The starting design was a nanobody against a plasmid stabilization system protein, and it sat on a mostly helical patch of the target. Its effects on binding, like every structure here, were computed rather than measured.

Target: MSFQVRLNKKIRSILFSLPRSHQVRIGGLIDKLSENPYPSKARFVAISSANFDIKKCKGHQTRFRVQLGEYRLIYEVDEPNQLVLILKLDTRGDAY

Starting nanobody: QVQLQESGGGLVQAGGSLRLSCAASGSYLSAPLAGWYRQAPGKQRELLASITIVHFTLYADSVKDRFTISRDNAKNTVYLQINSLKPEDTAVYYCNSSSFRRRGRIDDYWGQGTQVTVSS

Folding the sequences together gives this model.
Amino acid sequence: MSFQVRLNKKIRSILFSLPRSHQVRIGGLIDKLSENPYPSKARFVAISSANFDIKKCKGHQTRFRVQLGEYRLIYEVDEPNQLVLILKLDTRGDAY
Amino acid sequence: QVQLQESGGGLVQAGGSLRLSCAASGSYLSAPLAGWYRQAPGKQRELLASITIVHFTLYADSVKDRFTISRDNAKNTVYLQINSLKPEDTAVYYCNSSSFRRRGRIDDYWGQGTQVTVSS
């Protein structure tokens, strides 16, 4: 059963302003999260060969983070409602 | 190789509507990220809307109330419904299909564009 991925208006605005290569990468992540929002051993997805480094956030049961080059995405999984809530999308200009 | 063909452009009066289509052909049956862009004379090409395989959509603020992107994955076709057209919407409209190939790299395909002209 697939998950619905949701973003608030602020995060949608940030995503829209990113360079196109970043938008493509995040689009692929959204598709992956819709299918399976958890860390996975599977290395191949039929649509894409991209791998995403998903880590659980410390101190949280259902919150995860993904590093995507110079930006980071944080999301929470609401399994009972089959939702993935994108909580934060930060650029890491100071780190890279 | 993927080839993209836009259709549905033309001359329309202000307040009118058009439905643009972007059909993909070639070796791929699906495009992970598809989008519609436009370019008016003397301006840079701008993103209007994008859509993923699972129908997640993004819109430019300037068009979100008037434009609707959709896709039919079985037909490898992406649509842009453009309503309440204004003369400032006059531009060449391009569709785009993007997919991952390697880490940090994307394969990128563009159509040749379809002209939309809105008369006042």
């Amino acid at each position: 059963m697939s998950f619905q991925v949701r973003l608030n208006k602020k995060i949608r605005s940030i995503l829209f302003s990113l360079p196109r290569s970043h938008q493509v990468r995040i689009g692929g992540l959204i598709d992956k999260l819709s299918e399976n929002p958890y860390p996975s051993k599977a290395r191949f997805v039929a649509i894409s060969s991209a791998n995403f480094d998903i880590k659980k956030c410390k101190g949280h049961q259902t919150r995860f983070r993904v590093q995507l080059g110079e930006y980071r995405l944080i999301y929470e999984v609401d399994e009972p409602n089959q939702l993935v809530l994108i909580l934060k999308l930060d650029t890491r200009g100071d780190a890279y | 190789q993927v080839q993209l063909q836009e259709s549905g452009g033309g001359l329309v009066q202000a307040g009118g509507s058009l439905r643009l289509s972007c059909a993909a052909s070639g070796s791929y049956l699906s495009a992970p990220l598809a989008g519609w862009y436009r370019q008016a004379p003397g301006k840079q090409r701008e993103l209007l809307a994008s859509i993923t395989i699972v129908h997640f959509t993004l819109y430019a603020d300037s068009v979100k109330d008037r434009f609707t992107i959709s896709r039919d994955n079985a037909k490898n076709t992406v649509y842009l419904q453009i309503n309440s057209l204004k003369p400032e919407d006059t531009a060449v409209y391009y569709c785009n299909s993007s997919s991952f190939r390697r880490r940090g790299r994307i394969d990128d395909y563009w159509g040749q564009g379809t002209q939309v002209t809105v008369s006042s």

Numbering runs sequentially along each chain. In CDR2, Thr52, Val54, Phe56 and Leu58 covered the target surface from Arg12 and Leu15 across to Asp31. Framework Leu47 and Ala60 lay against target Phe16, while CDR3 met target Arg20, Val24 and Arg25. Each mutant was compared with the template, meaning the best design up to that point.

## P32L and L58E

Binder Pro32 in CDR1 grazed target Asp31, and Leu58 rested on target Arg12 and Leu15. Once both mutations were made, the predicted interaction was severely undermined, with no reliable pose. A charge beside target Leu15 or a reshaped CDR1 could each have been responsible.

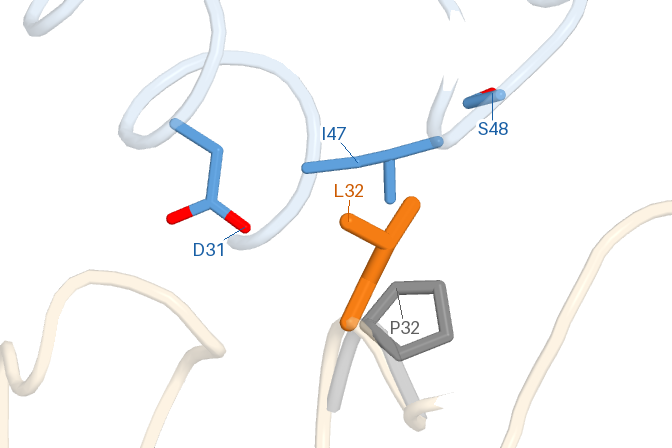
P32L overlaid on the earlier pose near target Asp31, Ile47 and Ser48, with the old side chain gray, the new one orange and target residues blue. The close-ups each come from a single predicted structure, whose polar contacts are dashed; some don't hold up in repeat predictions, and the text doesn't count them.

## S98W

Ser98 in CDR3 sat against target Val24. Introducing tryptophan lowered predicted binding and left the placement uncertain. The indole may have been too bulky for the space.

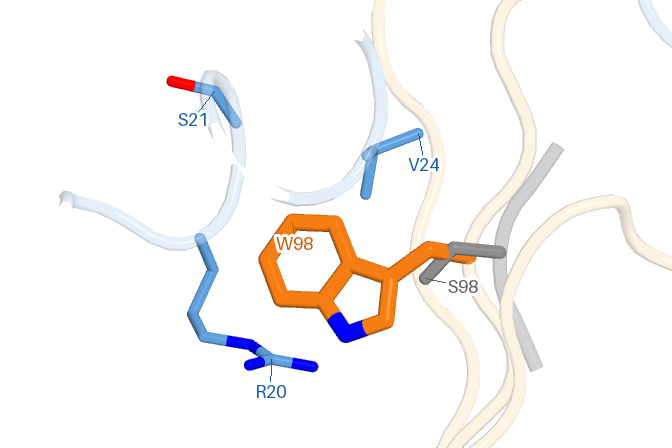
S98W with target Arg20, Ser21 and Val24.

## S98R

The same serine beside target Val24 became arginine. This seemed to diminish predicted affinity sharply, and no dependable pose emerged. Added length and a positive charge near target Arg20 were plausible causes.

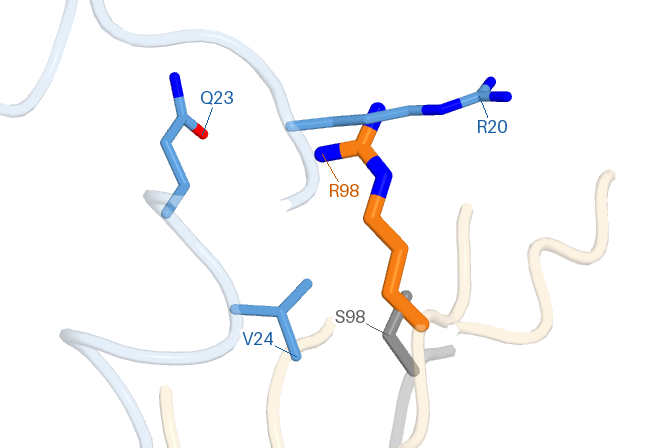
S98R with target Arg20, Gln23 and Val24.

## F100I

Phe100 in CDR3 lay against target Arg25. The computed binding call for isoleucine was a gain, and this mutant became the template. Ile100 kept Arg25 and also reached target Val24, suggesting that a branched aliphatic group fitted there better than a flat ring.

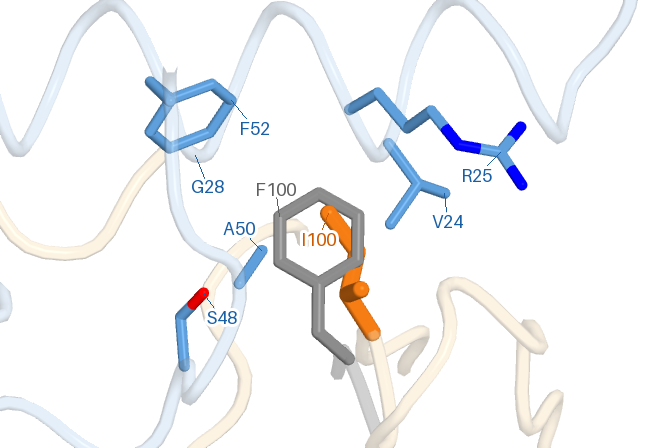
F100I with target Val24, Arg25 and their neighbors.

## F56Y

Binder Phe56 nestled among target Leu7, Arg12 and Ile30. With tyrosine in place, the modelled interaction was weakened. The ring exchanged Arg12 for target Val5. Binder Leu58 picked up target Phe16, but Ala60 lost it, and Thr57 lost its backbone hydrogen bond to target Arg12. Accommodating a hydroxyl in this greasy spot probably shifted CDR2.

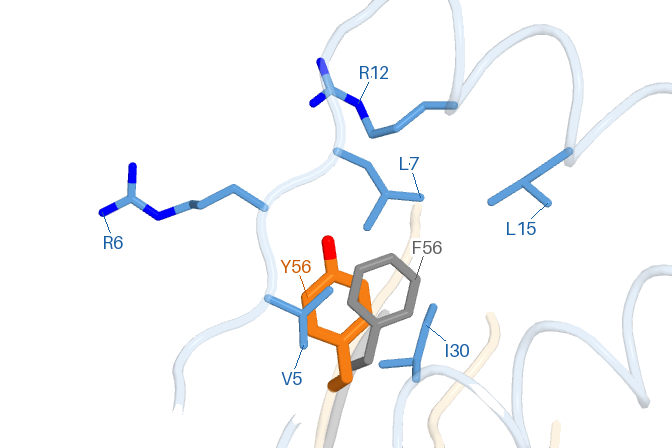
F56Y with target Val5, Leu7, Arg12, Leu15 and Ile30.

## L58K

Binder Leu58 covered target Arg12 and Leu15. Introducing lysine greatly lowered predicted binding, leaving no trustworthy pose. Since the earlier glutamate mutant also fared badly, this position probably needed a nonpolar side chain.

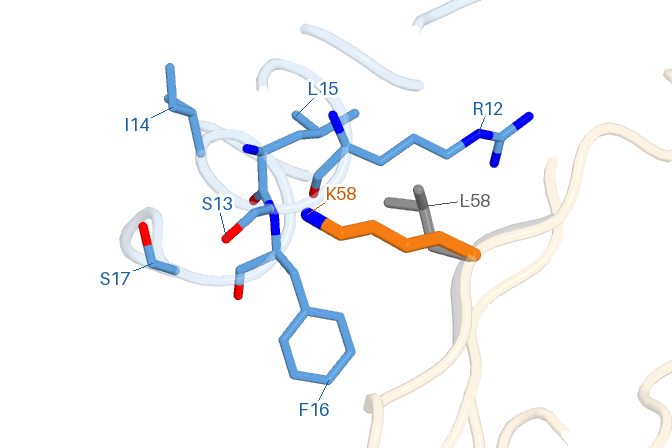
L58K overlaid on the earlier pose near target Arg12, Leu15 and Phe16.

## T52V

Binder Thr52 touched target Gly27 and Asp31 and hydrogen-bonded to the latter. Valine appeared to cut computed affinity drastically, and the complex could not be placed with confidence. Valine has nearly threonine's shape but no hydroxyl, which pointed to that hydrogen bond as the cause.

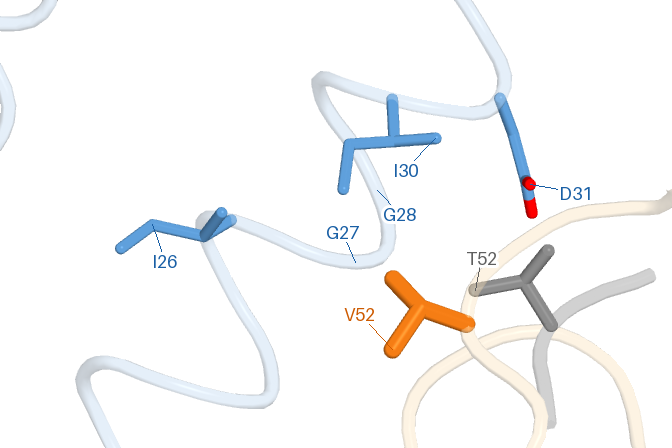
T52V overlaid on the earlier pose near target Gly27, Ile30 and Asp31.

## T52V and R101D

Valine again replaced the threonine bonded to target Asp31, while CDR3 Arg101, which brushed target Ser49, became aspartate. The predicted result was a heavy loss, again without a reliable pose. T52V had done as much alone, so little could be learned about R101D.

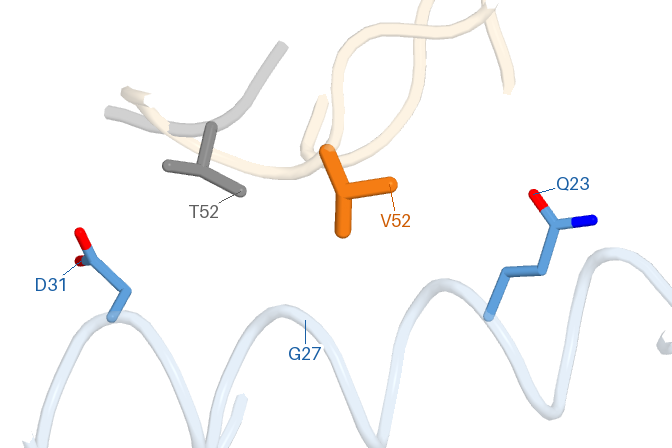
T52V with target Gln23, Gly27 and Asp31.

## N96K

Asn96 in CDR3 made only glancing contact with target Arg20 in this template. Once it became lysine, the predicted interaction was undermined. Lys96 put a like charge beside Arg20, and binder Asp108 lost its salt bridge to that arginine. Repulsion likely outweighed the new contacts, from binder Leu33 to Arg20 and from the Val54 backbone to target Asp31.

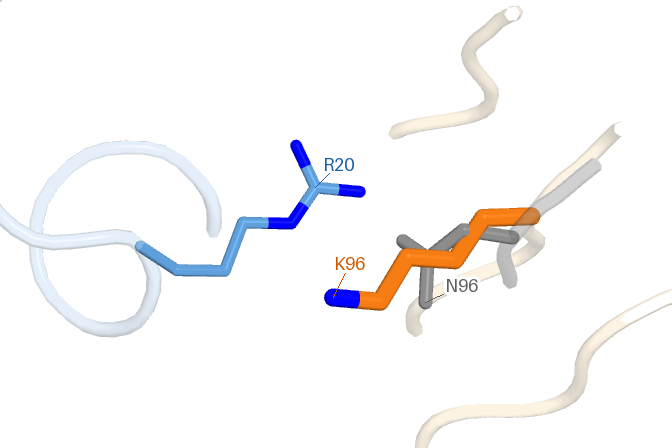
N96K with target Arg20.

## T52S and G104E

Binder Thr52 leaned on target Gly27 and bonded to Asp31, whereas Gly104 in CDR3 had no stable contact. Introducing serine and glutamate lowered modelled binding. Ser52 kept the hydrogen bond but lost the packing, Glu104 formed a salt bridge with target Arg25, and the binder's Val54 backbone bonded to Asp31. The missing methyl or the lost glycine flexibility may have cost more than these additions returned.

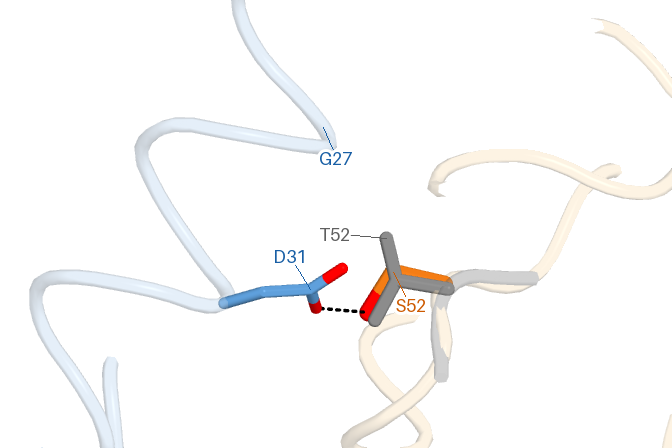
T52S with target Gly27 and Asp31.

## A34M and D108E

Ala34 in CDR1 had no lasting target contact, and Asp108 in CDR3 lay against target Arg20 in a salt bridge. The pair seemed to enhance predicted affinity and was carried into the template. Met34 and Glu108 each only skimmed Arg20, while binder Phe56 gained target Leu15. With the salt bridge gone, the contacts did not readily explain the gain, and neither mutation could be credited alone.

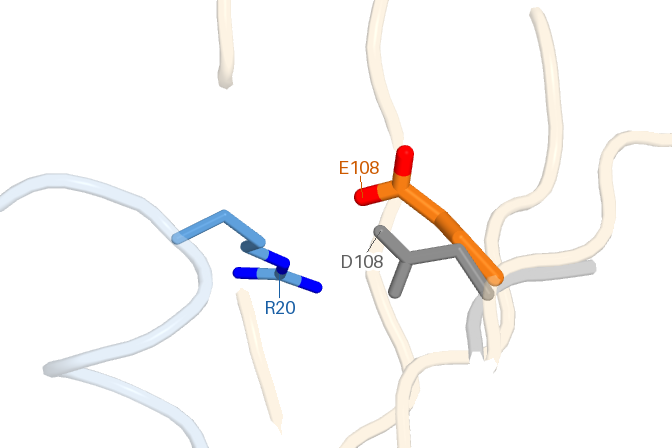
D108E with target Arg20.

## I100V

Binder Ile100 rested on target Val24 and Arg25. The computed call for valine was essentially no change, so isoleucine stayed. Val100 held both contacts, suggesting that the extra carbon was dispensable.

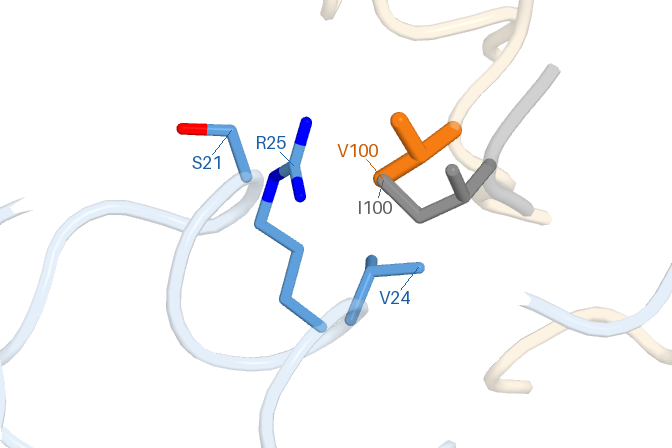
I100V with target Ser21, Val24 and Arg25.

## S99R

Ser99 in CDR3 lightly touched target Val24. With arginine there, the predicted interaction was weakened. Contact remained just as marginal and offered no explanation, although extra positive charge may have been unwelcome near the target's arginines.

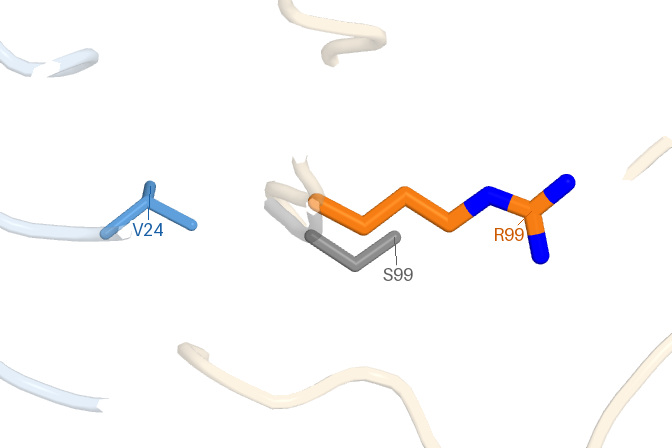
S99R with target Val24.

## F56I

Binder Phe56 now contacted target Leu7, Arg12, Leu15 and Ile30. Introducing isoleucine left predicted binding about intact, and the template kept phenylalanine. Ile56 retained only Leu7 and Ile30. Binder Thr52 lost its packing on target Gly27 and Asp31, while Ile53 settled against Asp31. Apparently a hydrophobic side chain could serve here without being aromatic.

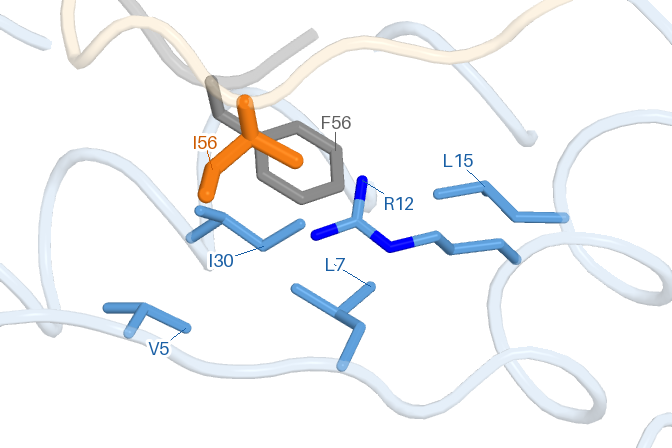
F56I with target Val5, Leu7, Arg12, Leu15 and Ile30.

## V54K

Val54 in CDR2 lay against target Asp31 and Ile47. Lysine seemed to enhance modelled affinity, and the template took it on. Lys54 packed along target Asp31 and Glu35, made a salt bridge to Glu35 and bonded to Asp31 through its backbone. Binder Ile53 added a backbone bond to Asp31, and Ile100 reached target Ser21. A positive charge probably suited this acidic stretch of helix.

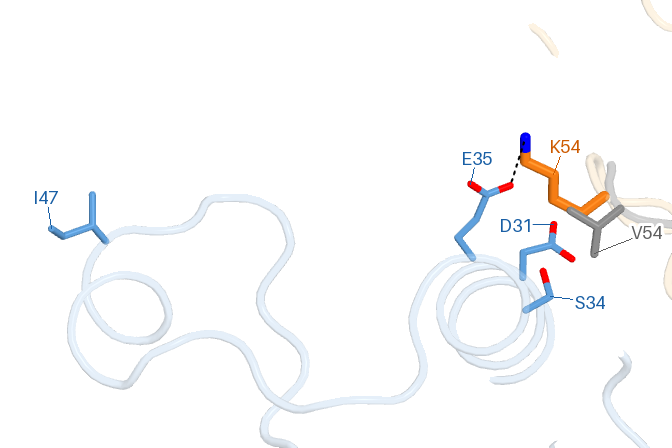
V54K with target Asp31, Ser34, Glu35 and Ile47.

## F56M and S98Y

Binder Phe56 sat among target Leu7, Arg12, Leu15 and Ile30, and Ser98 by now hydrogen-bonded to target Arg20. The predicted call for the pair was a loss. Met56 kept only Ile30, and Tyr98 traded the hydrogen bond for packing on target Arg20 and Val24. Binder Ile100 lost target Ser21, and binder Lys64 approached the like-charged target Lys9. Either mutation could have hurt, though larger residues at 98 had already fared poorly.

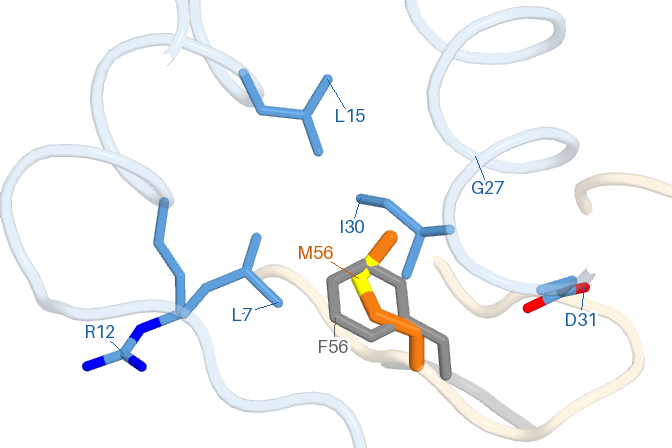
F56M with target Leu7, Arg12, Leu15 and Ile30.

## E108Q

Binder Glu108 only skimmed target Arg20. Once it became glutamine, the computed interaction was roughly preserved, and the template was left unchanged. Gln108 made similarly faint contact, and binder Asn96 lost its hydrogen bond to Arg20. The charge at 108 apparently mattered little in this template.

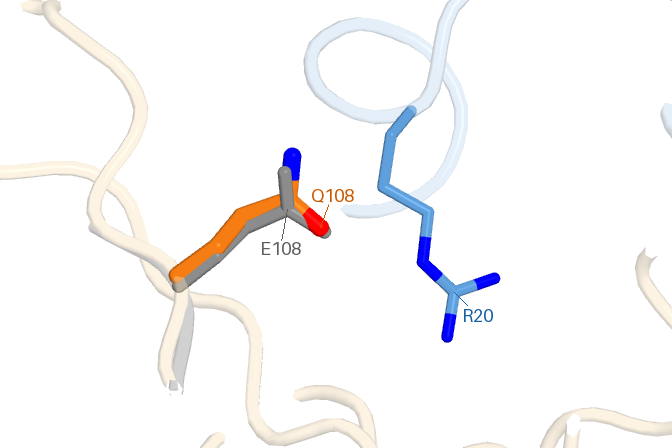
E108Q with target Arg20.

## The final design and the target's preferences

The best design carried A34M, V54K, F100I and D108E. It was predicted to bind far better than the start, with a confidently modelled interface.

Final nanobody: QVQLQESGGGLVQAGGSLRLSCAASGSYLSAPLMGWYRQAPGKQRELLASITIKHFTLYADSVKDRFTISRDNAKNTVYLQINSLKPEDTAVYYCNSSSIRRRGRIDEYWGQGTQVTVSS

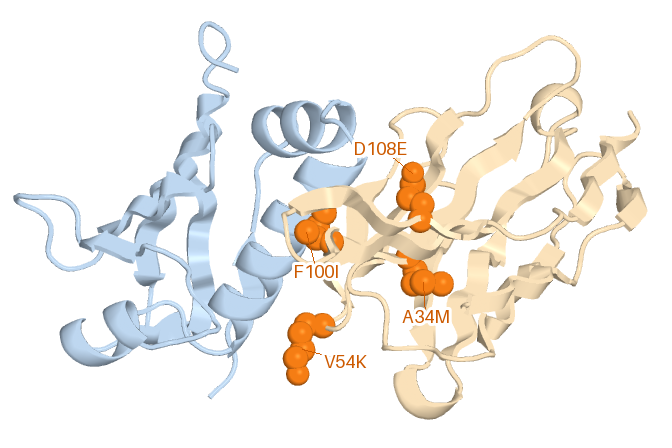
The final complex, with the target pale blue, the binder pale orange and side chains that differ from the start as orange spheres.

The predictions favored a CDR2 matched to both the acidic and the greasy parts of the site. That meant threonine at 52, offering a hydroxyl to target Asp31, and lysine at 54, reaching target Glu35. Beside them, phenylalanine or isoleucine at 56 covered target Leu7 and Ile30, Leu58 covered target Arg12 and Leu15, and framework Leu47 and Ala60 met target Phe16.

In CDR3, they favored isoleucine or valine at 100 against target Val24 and Arg25. Target Arg20 was held by neutral hydrogen-bonding side chains, namely binder Tyr37, Ser50, Asn96 and Ser98, and a salt bridge from 108 appeared unnecessary.

The changes to avoid, by these predictions, were removing the hydroxyl at 52, adding one to the ring at 56, putting a charge at 58, adding bulk at 98, and placing positive residues at 96, 98 or 99 on the side facing the target's arginines.